The target is a jacalin-type lectin domain-containing protein from Marasmiineae.

Target sequence: MYQNKPVLVQTSNFGGAQGTVFNDCQDATNFPNSDPGLMIDPQHPMKQLKISAGWVVDAITTEYRLTNGSMKTIQRGSPVNPGSSNWNTVNLNDNEIVTQMCGFAGSYPYYKNSLLIQLKLVITDTMTGAVRIAGPFGGQDGTADGVFFSVSNPLALAGFQTNGAETGISGLSIIKSNMAE

Starting nanobody, numbered sequentially rather than by an antibody scheme: EVQLVESGGGLVQPGGSLRLSCAASGFSLDGPYAIHWVRRAPGKGEELVARIIPYSGKTYYADSVKGRFTISADISKNTAYLQMNSLRVEDTAVYYCARTDGRGGNLNDPSYFDHWGQGTLVTVSS

Folding the sequences together gives this model.
């Protein structure tokens, strides 16, 4: 049984596949016990991101806006101790959206597995057209060992996370809304 | 307990050479760390001289020392080195070895250096 809903698509996975699969669309709405029609708001999906990073991206905390007006905050990965309080906070005002999410994922020489290395956000004010960049976060030694990725108009994060001192986000996928249904 | 112990400083004439050592204990240089040489000269504050990421071999040098100084690491001896050639009077300083945990650190900001050695004096004079 289908209703007229936005079509959601998920990109390929950037990085590796170690650890536990995650999907912020499901977790933000308490799937499978979701209220009918509740989803991440495709017009303004992200209110805030906090990114912990050094050599690589260790953790991302995303505050999502839901279609019922509520907010849901989800952390993926874990900051590294000690000194892991290095959270980089990106606040979006009511007119701002993330228009591009890009970075690098792949092998980093110290880590055994492929993972999310660097992330950068392009943020656009939809009222003025002004553009600002947050980041880059991660990849601090200047290494370009990973594979570049760039995704327009992200709705939510999915991928693979690990719990531990070595790495926090082993793979990143991006969920997008395809409103041309 | 993490420790860094510098050695190899001394008095040398201009044009001479010295090799500084930074012996690490309490952690492996094969880990996610960068090792820095920082110098402090009278009236100059701290200058980042050179850096190595021993696991990858990647290095950095301040413009003031490029071509004259070489940083290296021997993981089997858990020791980093600074070979200083063609020394000049302006290289006179106390040289410190310092560590950054790259997983949560900023390689270019000494406030992120979590462990420092005691320093070794290098004097370049006629």
């Amino acid at each position: 049984m289908y209703q007229n809903k936005p079509v959601l698509v998920q990109t390929s996975n950037f990085g590796g596949a170690q650890g536990t699969v995650f999907n912020d669309c499901q977790d933000a709405t308490n799937f499978p016990n979701s209220d009918p029609g509740l989803m991440i708001d495709p017009q303004h999906p992200m209110k805030q991101l906090k990114i912990s990073a050094g050599w690589v991206v260790d953790a991302i905390t995303t505050e999502y806006r839901l279609t019922n007006g509520s907010m849901k905050t989800i952390q993926r990965g874990s900051p590294v101790n000690p000194g892991s309080s290095n959270w980089n906070t990106v606040n979006l005002n009511d007119n701002e959206i993330v228009t591009q999410m890009c970075g690098f994922a792949g092998s980093y020489p110290y880590y055994k597995n492929s993972l999310l290395i660097q992330l950068k956000l392009v943020i656009t004010d939809t009222m003025t057209g002004a553009v600002r960049i947050a980041g880059p976060f991660g990849g601090q030694d200047g290494t370009a060992d990973g594979v570049f990725f760039s995704v327009s108009n992200p709705l939510a994060l999915a991928g693979f996370q690990t719990n531990g001192a070595e790495t926090g986000i082993s793979g990143l996928s991006i969920i997008k809304s395809n409103m041309a249904e | 307990e993490v420790q860094l112990v510098e050695s190899g400083g001394g008095l040398v004439q201009p044009g001479g050479s010295l090799r500084l050592s930074c012996a690490a204990s309490g952690f492996s240089l094969d880990g996610p760390y960068a090792i820095h040489w920082v110098r402090r000269a009278p009236g100059k504050g701290e200058e980042l001289v050179a850096r190595i990421i021993p696991y990858s071999g990647k290095t950095y040098y301040a413009d003031s020392v490029k071509g004259r100084f070489t940083i290296s690491a021997d993981i089997s001896k858990n020791t980093a080195y600074l070979q200083m050639n063609s020394l000049r009077v302006e290289d006179t300083a106390v040289y410190y070895c310092a560590r950054t945990d790259g997983r949560g650190g900023n390689l270019n900001d000494p406030s992120y250096f979590d462990h420092w050695g005691q320093g070794t004096l290098v004097t370049v004079s006629s």

All structures and binding changes here come from computer predictions, not laboratory measurements.

What does R103I, in the binder's CDR3, do to the starting design?

Result: The modelled interface deteriorates. A long, positive side chain becomes a branched hydrocarbon, but neither version has a reliable placement on the target, so no contact explains the loss.

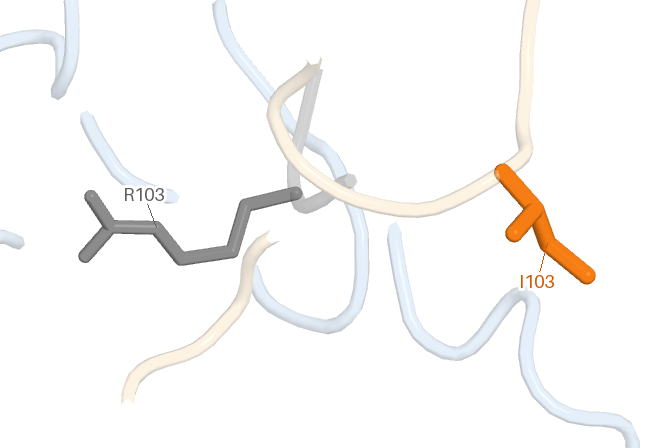
R103I, with the old side chain gray and the new one orange; target residues, blue in close-ups, are too distant to appear here. The close-ups each come from a single predicted structure, whose polar contacts are dashed; a bond that most other predictions lack is treated as absent in the text.

What about N106V, further along the same loop?

Result: This design is predicted to bind more weakly than the start. Valine is close to asparagine in size but lacks its hydrogen-bonding amide. With the docking uncertain, it is unclear whether that matters.

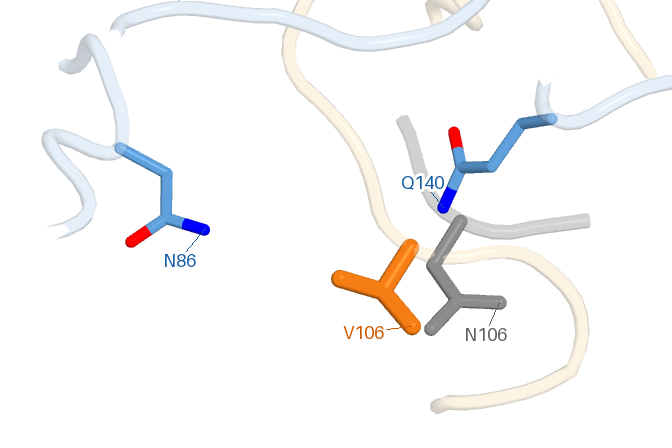
N106V, with target N86 and Q140.

How does G31M/R103M fare, placing methionines in CDR1 and CDR3?

Result: Predicted binding weakens. The binder gives up a flexible glycine and a charge together, and there is no dependable model to separate their effects.

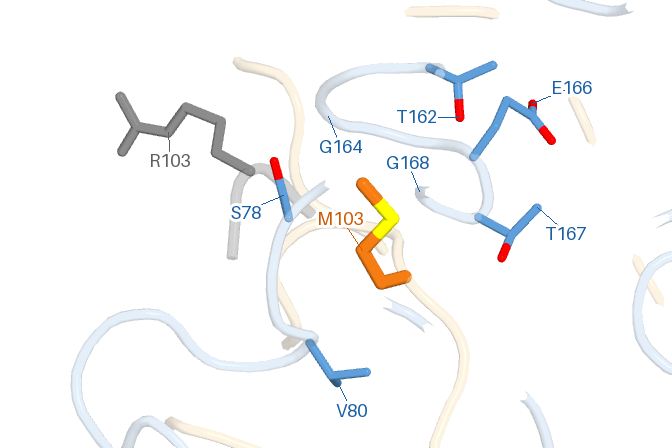
R103M, with target residues including V80 and E166.

What happens with P32N/G102I in those same loops?

Result: The modelled interface deteriorates. Removing proline may loosen CDR1 while replacing glycine restricts CDR3, though the binder's position is too uncertain to confirm either explanation.

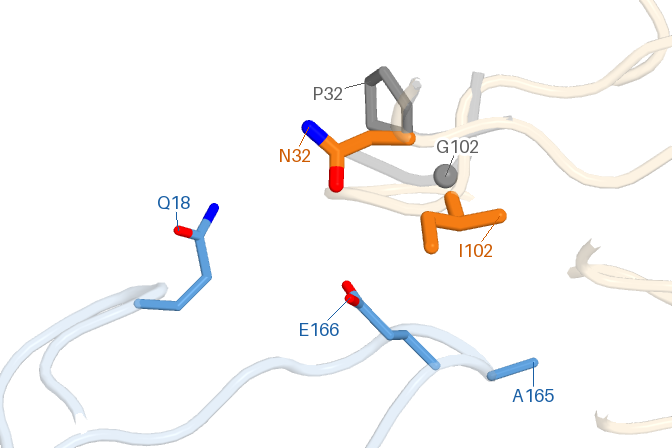
P32N/G102I, with target Q18, A165 and E166.

What follows from K58R/R103S, which keeps a positive charge in CDR2 and removes one from CDR3?

Result: Weaker binding is predicted, again without trustworthy contacts. A third replacement of binder R103 accompanies a loss, hinting that this arginine is useful.

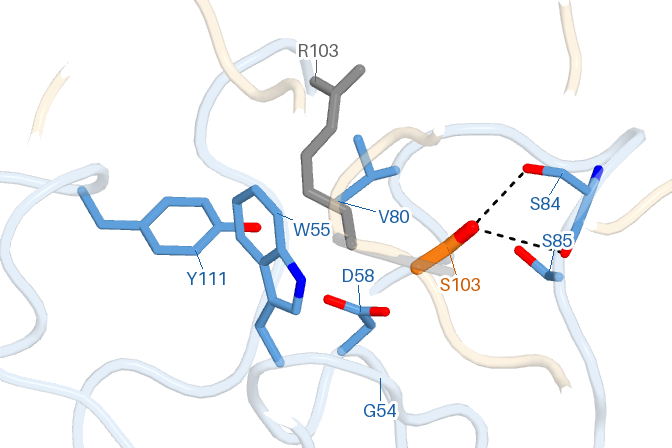
R103S, with target residues including W55, D58 and V80.

How do two threonines in CDR3, L107T/Y112T, compare with the start?

Result: The modelled interface is about the same. Trading two larger side chains for small polar ones leaves the docking unresolved, and the start remains the current lead.

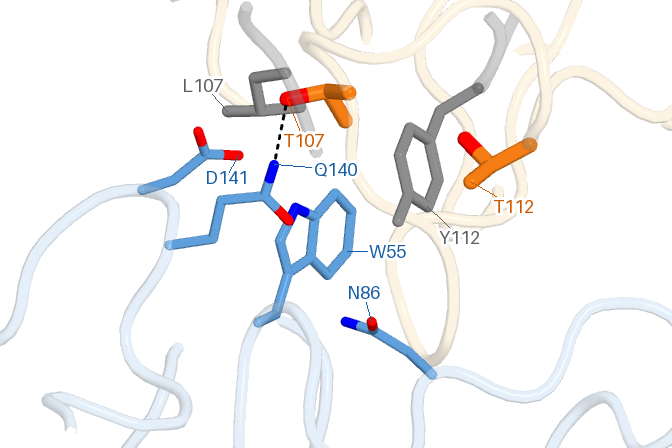
L107T/Y112T, with target W55, N86, Q140 and D141.

What if A34F/Y55L adds an aromatic ring to CDR1 and takes one from CDR2?

Result: The design is predicted to bind more weakly. Either crowding at binder position 34 or the missing ring at 55 could be responsible, but no reliable contacts decide between them.

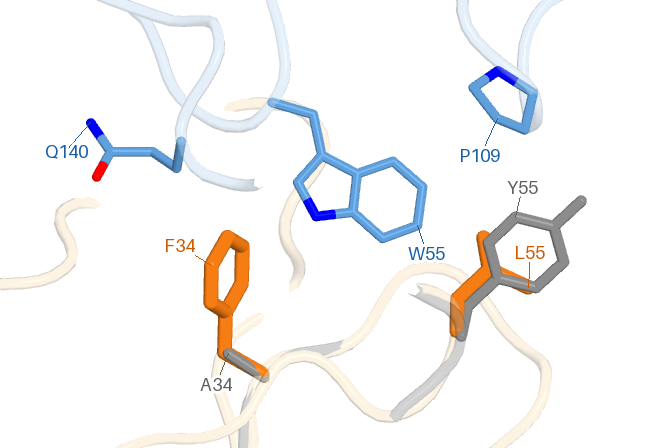
A34F/Y55L, with target W55, P109 and Q140.

Does K58L alone, in CDR2, make a difference?

Result: Predicted binding is essentially unchanged, and the mutation is not kept. The lysine's charge seems dispensable, at least while the binder has no settled position.

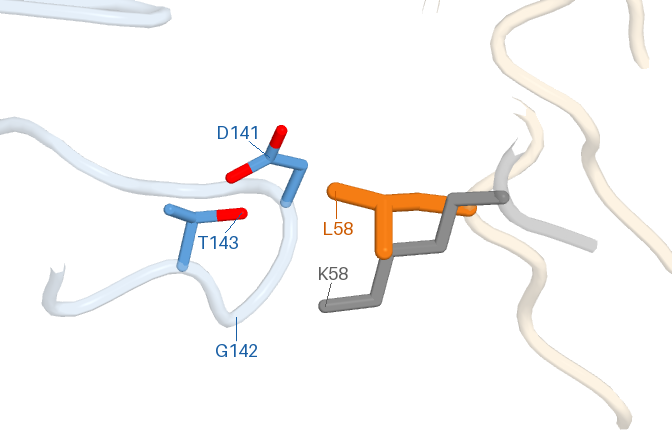
K58L, with target D141, G142 and T143.

What comes of neighbouring rings in CDR3, with G102W/R103H?

Result: The modelled interface deteriorates. The loop gains bulk at a glycine and loses its arginine again. Either could be costly, but the complex is too poorly defined to say.

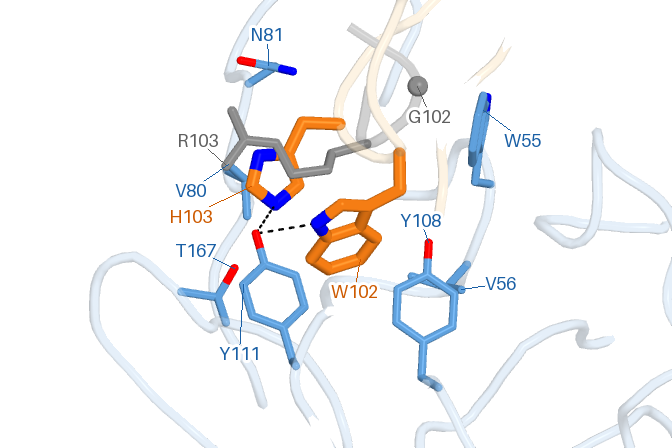
G102W/R103H, with target residues including W55, V80 and Y111.

And a single ring there, R103F?

Result: Binding is expected to be weaker than for the start. Phenylalanine and isoleucine have now each lost to arginine on their own. Even without clear contacts, this suggests that hydrophobic bulk cannot replace what arginine offers.

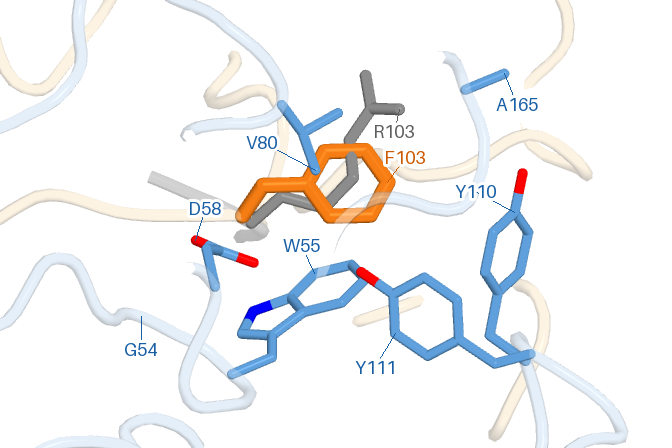
R103F, with target residues including W55, D58 and V80.

Where does D30W/G102E lead, removing an acid from CDR1 and adding one to CDR3?

Result: The modelled interface deteriorates, and the docking stays uncertain. All three replacements of binder G102 accompany losses, although each comes with a second mutation.

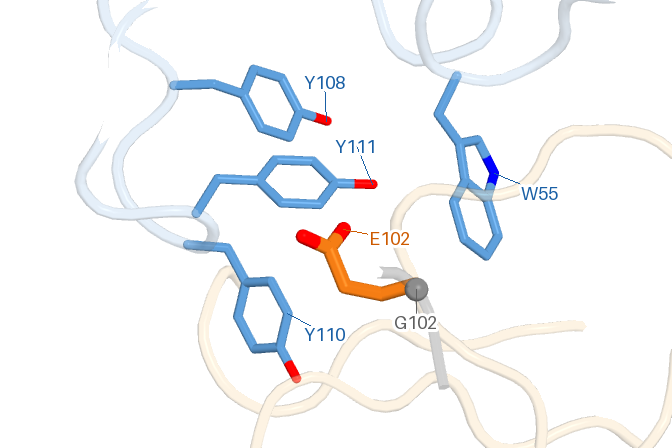
G102E, with target W55, Y108, Y110 and Y111.

What is the effect of G104H/P110L, both in CDR3?

Result: The modelled interface improves, and this design becomes the current lead. The previously unplaced binder now adopts a credible position, with its H104 against target N86. Histidine offers a polar ring that can rest on an amide, where glycine has no side chain. Binder L110 makes no consistent target contact, but removing proline may reshape the loop, so neither mutation earns the credit alone.

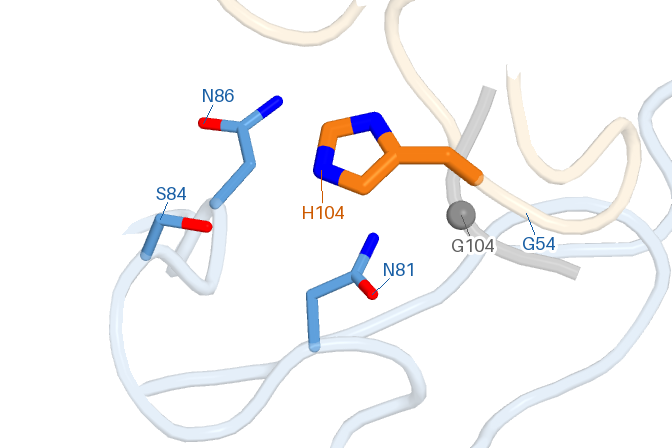
G104H, with target G54, N81, S84 and N86.

With that pair carried forward, how does D101W/Y112S in CDR3 fare?

Result: It is predicted to bind far more weakly. In the current lead, binder D101 lies against target V80, and binder Y112 against target S84. After the mutations, the binder cannot be placed reliably. Tryptophan may overfill the first spot, or serine may fall short of the second.

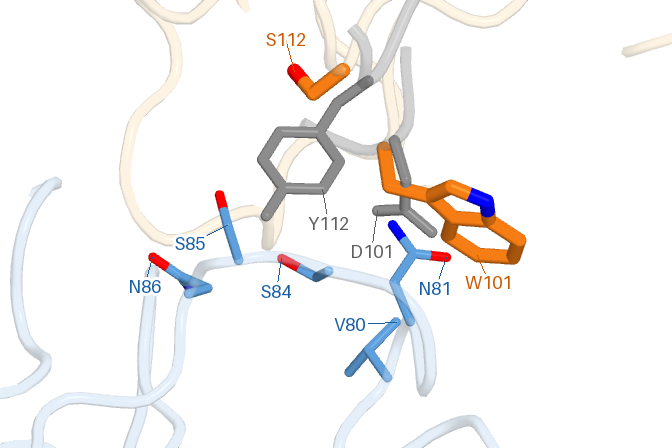
D101W/Y112S, with target residues including V80 and S84.

What does I53W do in CDR2?

Result: The modelled interface deteriorates sharply. Binder I53 rests on target W55, a natural pairing of hydrocarbon and aromatic ring. With tryptophan the defined docking disappears, plausibly because the larger side chain does not fit.

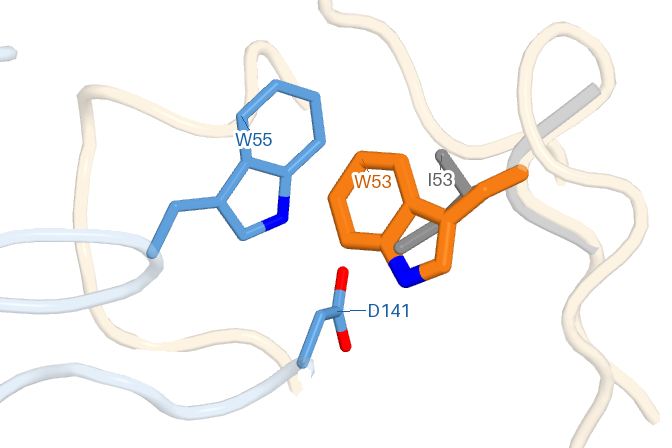
I53W laid onto the earlier design's pose, with target W55 and D141.

How does the current lead respond to N106V/Y112H in CDR3?

Result: Predicted binding becomes much weaker. Binder N106 only grazes target N86, while binder Y112 leans on target S84, and the mutant has no dependable placement. Replacing Y112 is common to two large losses, but N106V alone also hurt the starting design, so both remain suspects.

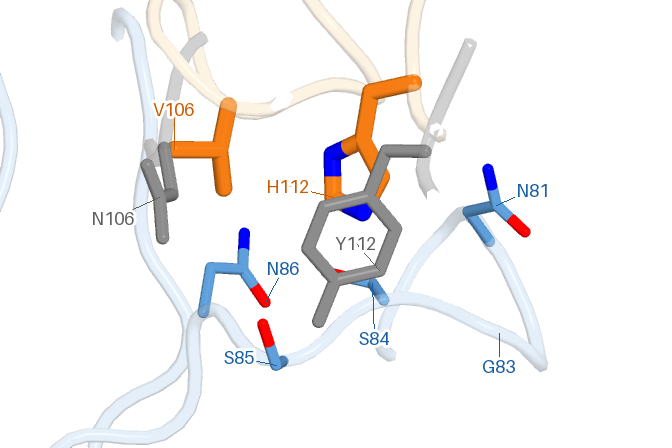
N106V/Y112H, with target residues including S84 and N86.

What if D109N turns a CDR3 acid into its amide?

Result: The design is predicted to bind more weakly. Binder D109 has no lasting contact with the target, yet the docking becomes uncertain without it. Contacts do not explain this; perhaps the charge helps hold the loop's shape.

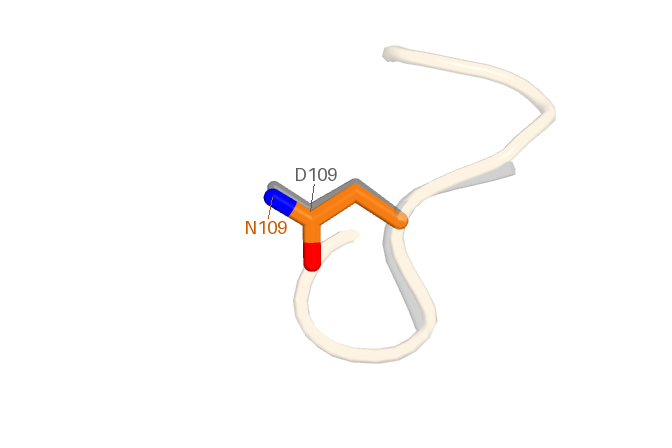
D109N laid onto the earlier design's pose, with no target residue near enough to draw.

What happens when Y55F removes a hydroxyl from the binder's CDR2?

Result: The modelled interface improves greatly, making this the current lead. Binder Y55 lay against target Y110 and hydrogen-bonded to its backbone. F55 gives up that bond and nestles against target W55, Y108, P109 and Y110. This patch of aromatic rings and proline probably suits a wholly nonpolar ring, with no hydroxyl to accommodate.

The surroundings shift too. Binder I53 gains contact with target D141, and binder S56 with target P109. Binder P32 trades packing against target W55 for a hydrogen bond from its own backbone. Meanwhile, binder D101 leaves target V80, and binder G102 loses one hydrogen bond to target W55.

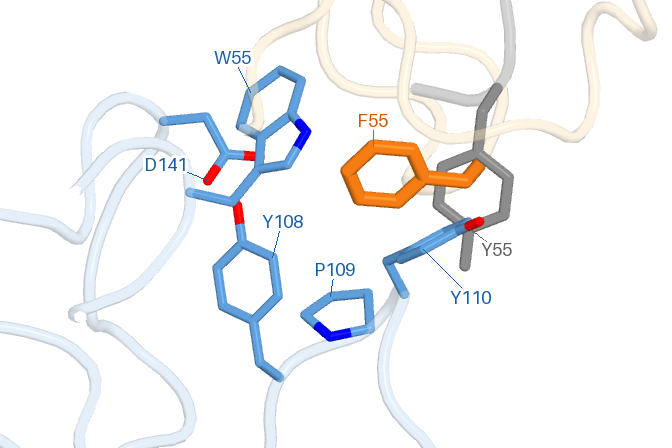
Y55F, with target W55, Y108, P109, Y110 and D141.

With F55 in place, what does G31V do in CDR1?

Result: Far weaker binding is predicted. Binder G31 just brushes target Y110, and with valine the binder loses its clear position. There may be no room for a branched side chain, or the loop may need a backbone shape that favors glycine.

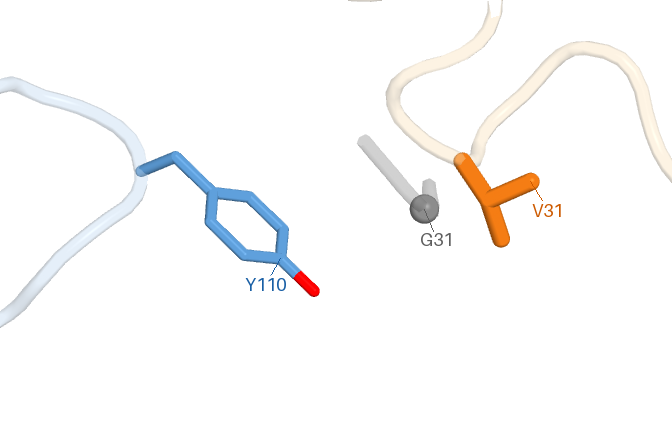
G31V, with target Y110.

The best design overall is Y55F/G104H/P110L. It is predicted to bind far more tightly than the start, with moderate confidence in its modelled interface.

Final sequence: EVQLVESGGGLVQPGGSLRLSCAASGFSLDGPYAIHWVRRAPGKGEELVARIIPFSGKTYYADSVKGRFTISADISKNTAYLQMNSLRVEDTAVYYCARTDGRHGNLNDLSYFDHWGQGTLVTVSS

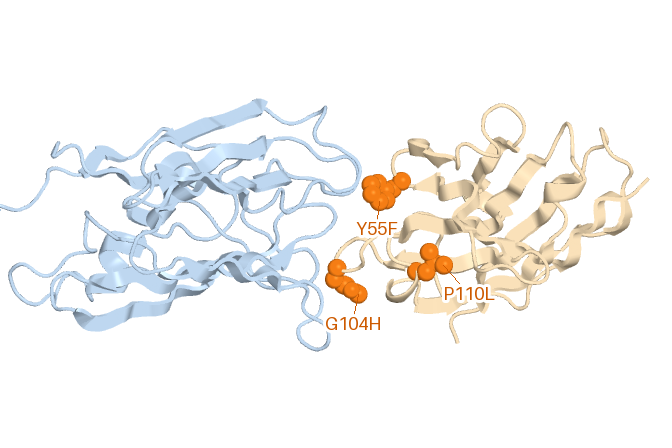
The whole final complex, with the target pale blue, the binder pale orange and the Y55F/G104H/P110L side chains as orange spheres.

What, then, does this target want from a binder? The predictions favor close nonpolar packing around target W55 and the adjoining Y108, P109 and Y110. On the binder, that means phenylalanine rather than tyrosine at 55 and isoleucine rather than tryptophan at 53, supported by P32, S56 and L107.

Polar contacts surround this core. Binder R103 lies along target W55 and V80 and forms a salt bridge with target E166, which may explain the preference for a long, positive side chain. Binder H104, introduced together with L110, meets target N86. The backbones of binder G102, G105 and L107 hydrogen-bond to target Q140, and G102 also pairs with the backbone of target W55. Binder K58 bonds to the backbone of target D141, although leucine was tolerated there in the starting design.

The predictions argue against valine at binder position 31, hydrophobic replacements for R103 and neutralizing D109. Less directly, since the evidence comes from paired mutations, they also favor leaving binder D101, G102 and Y112 as they are.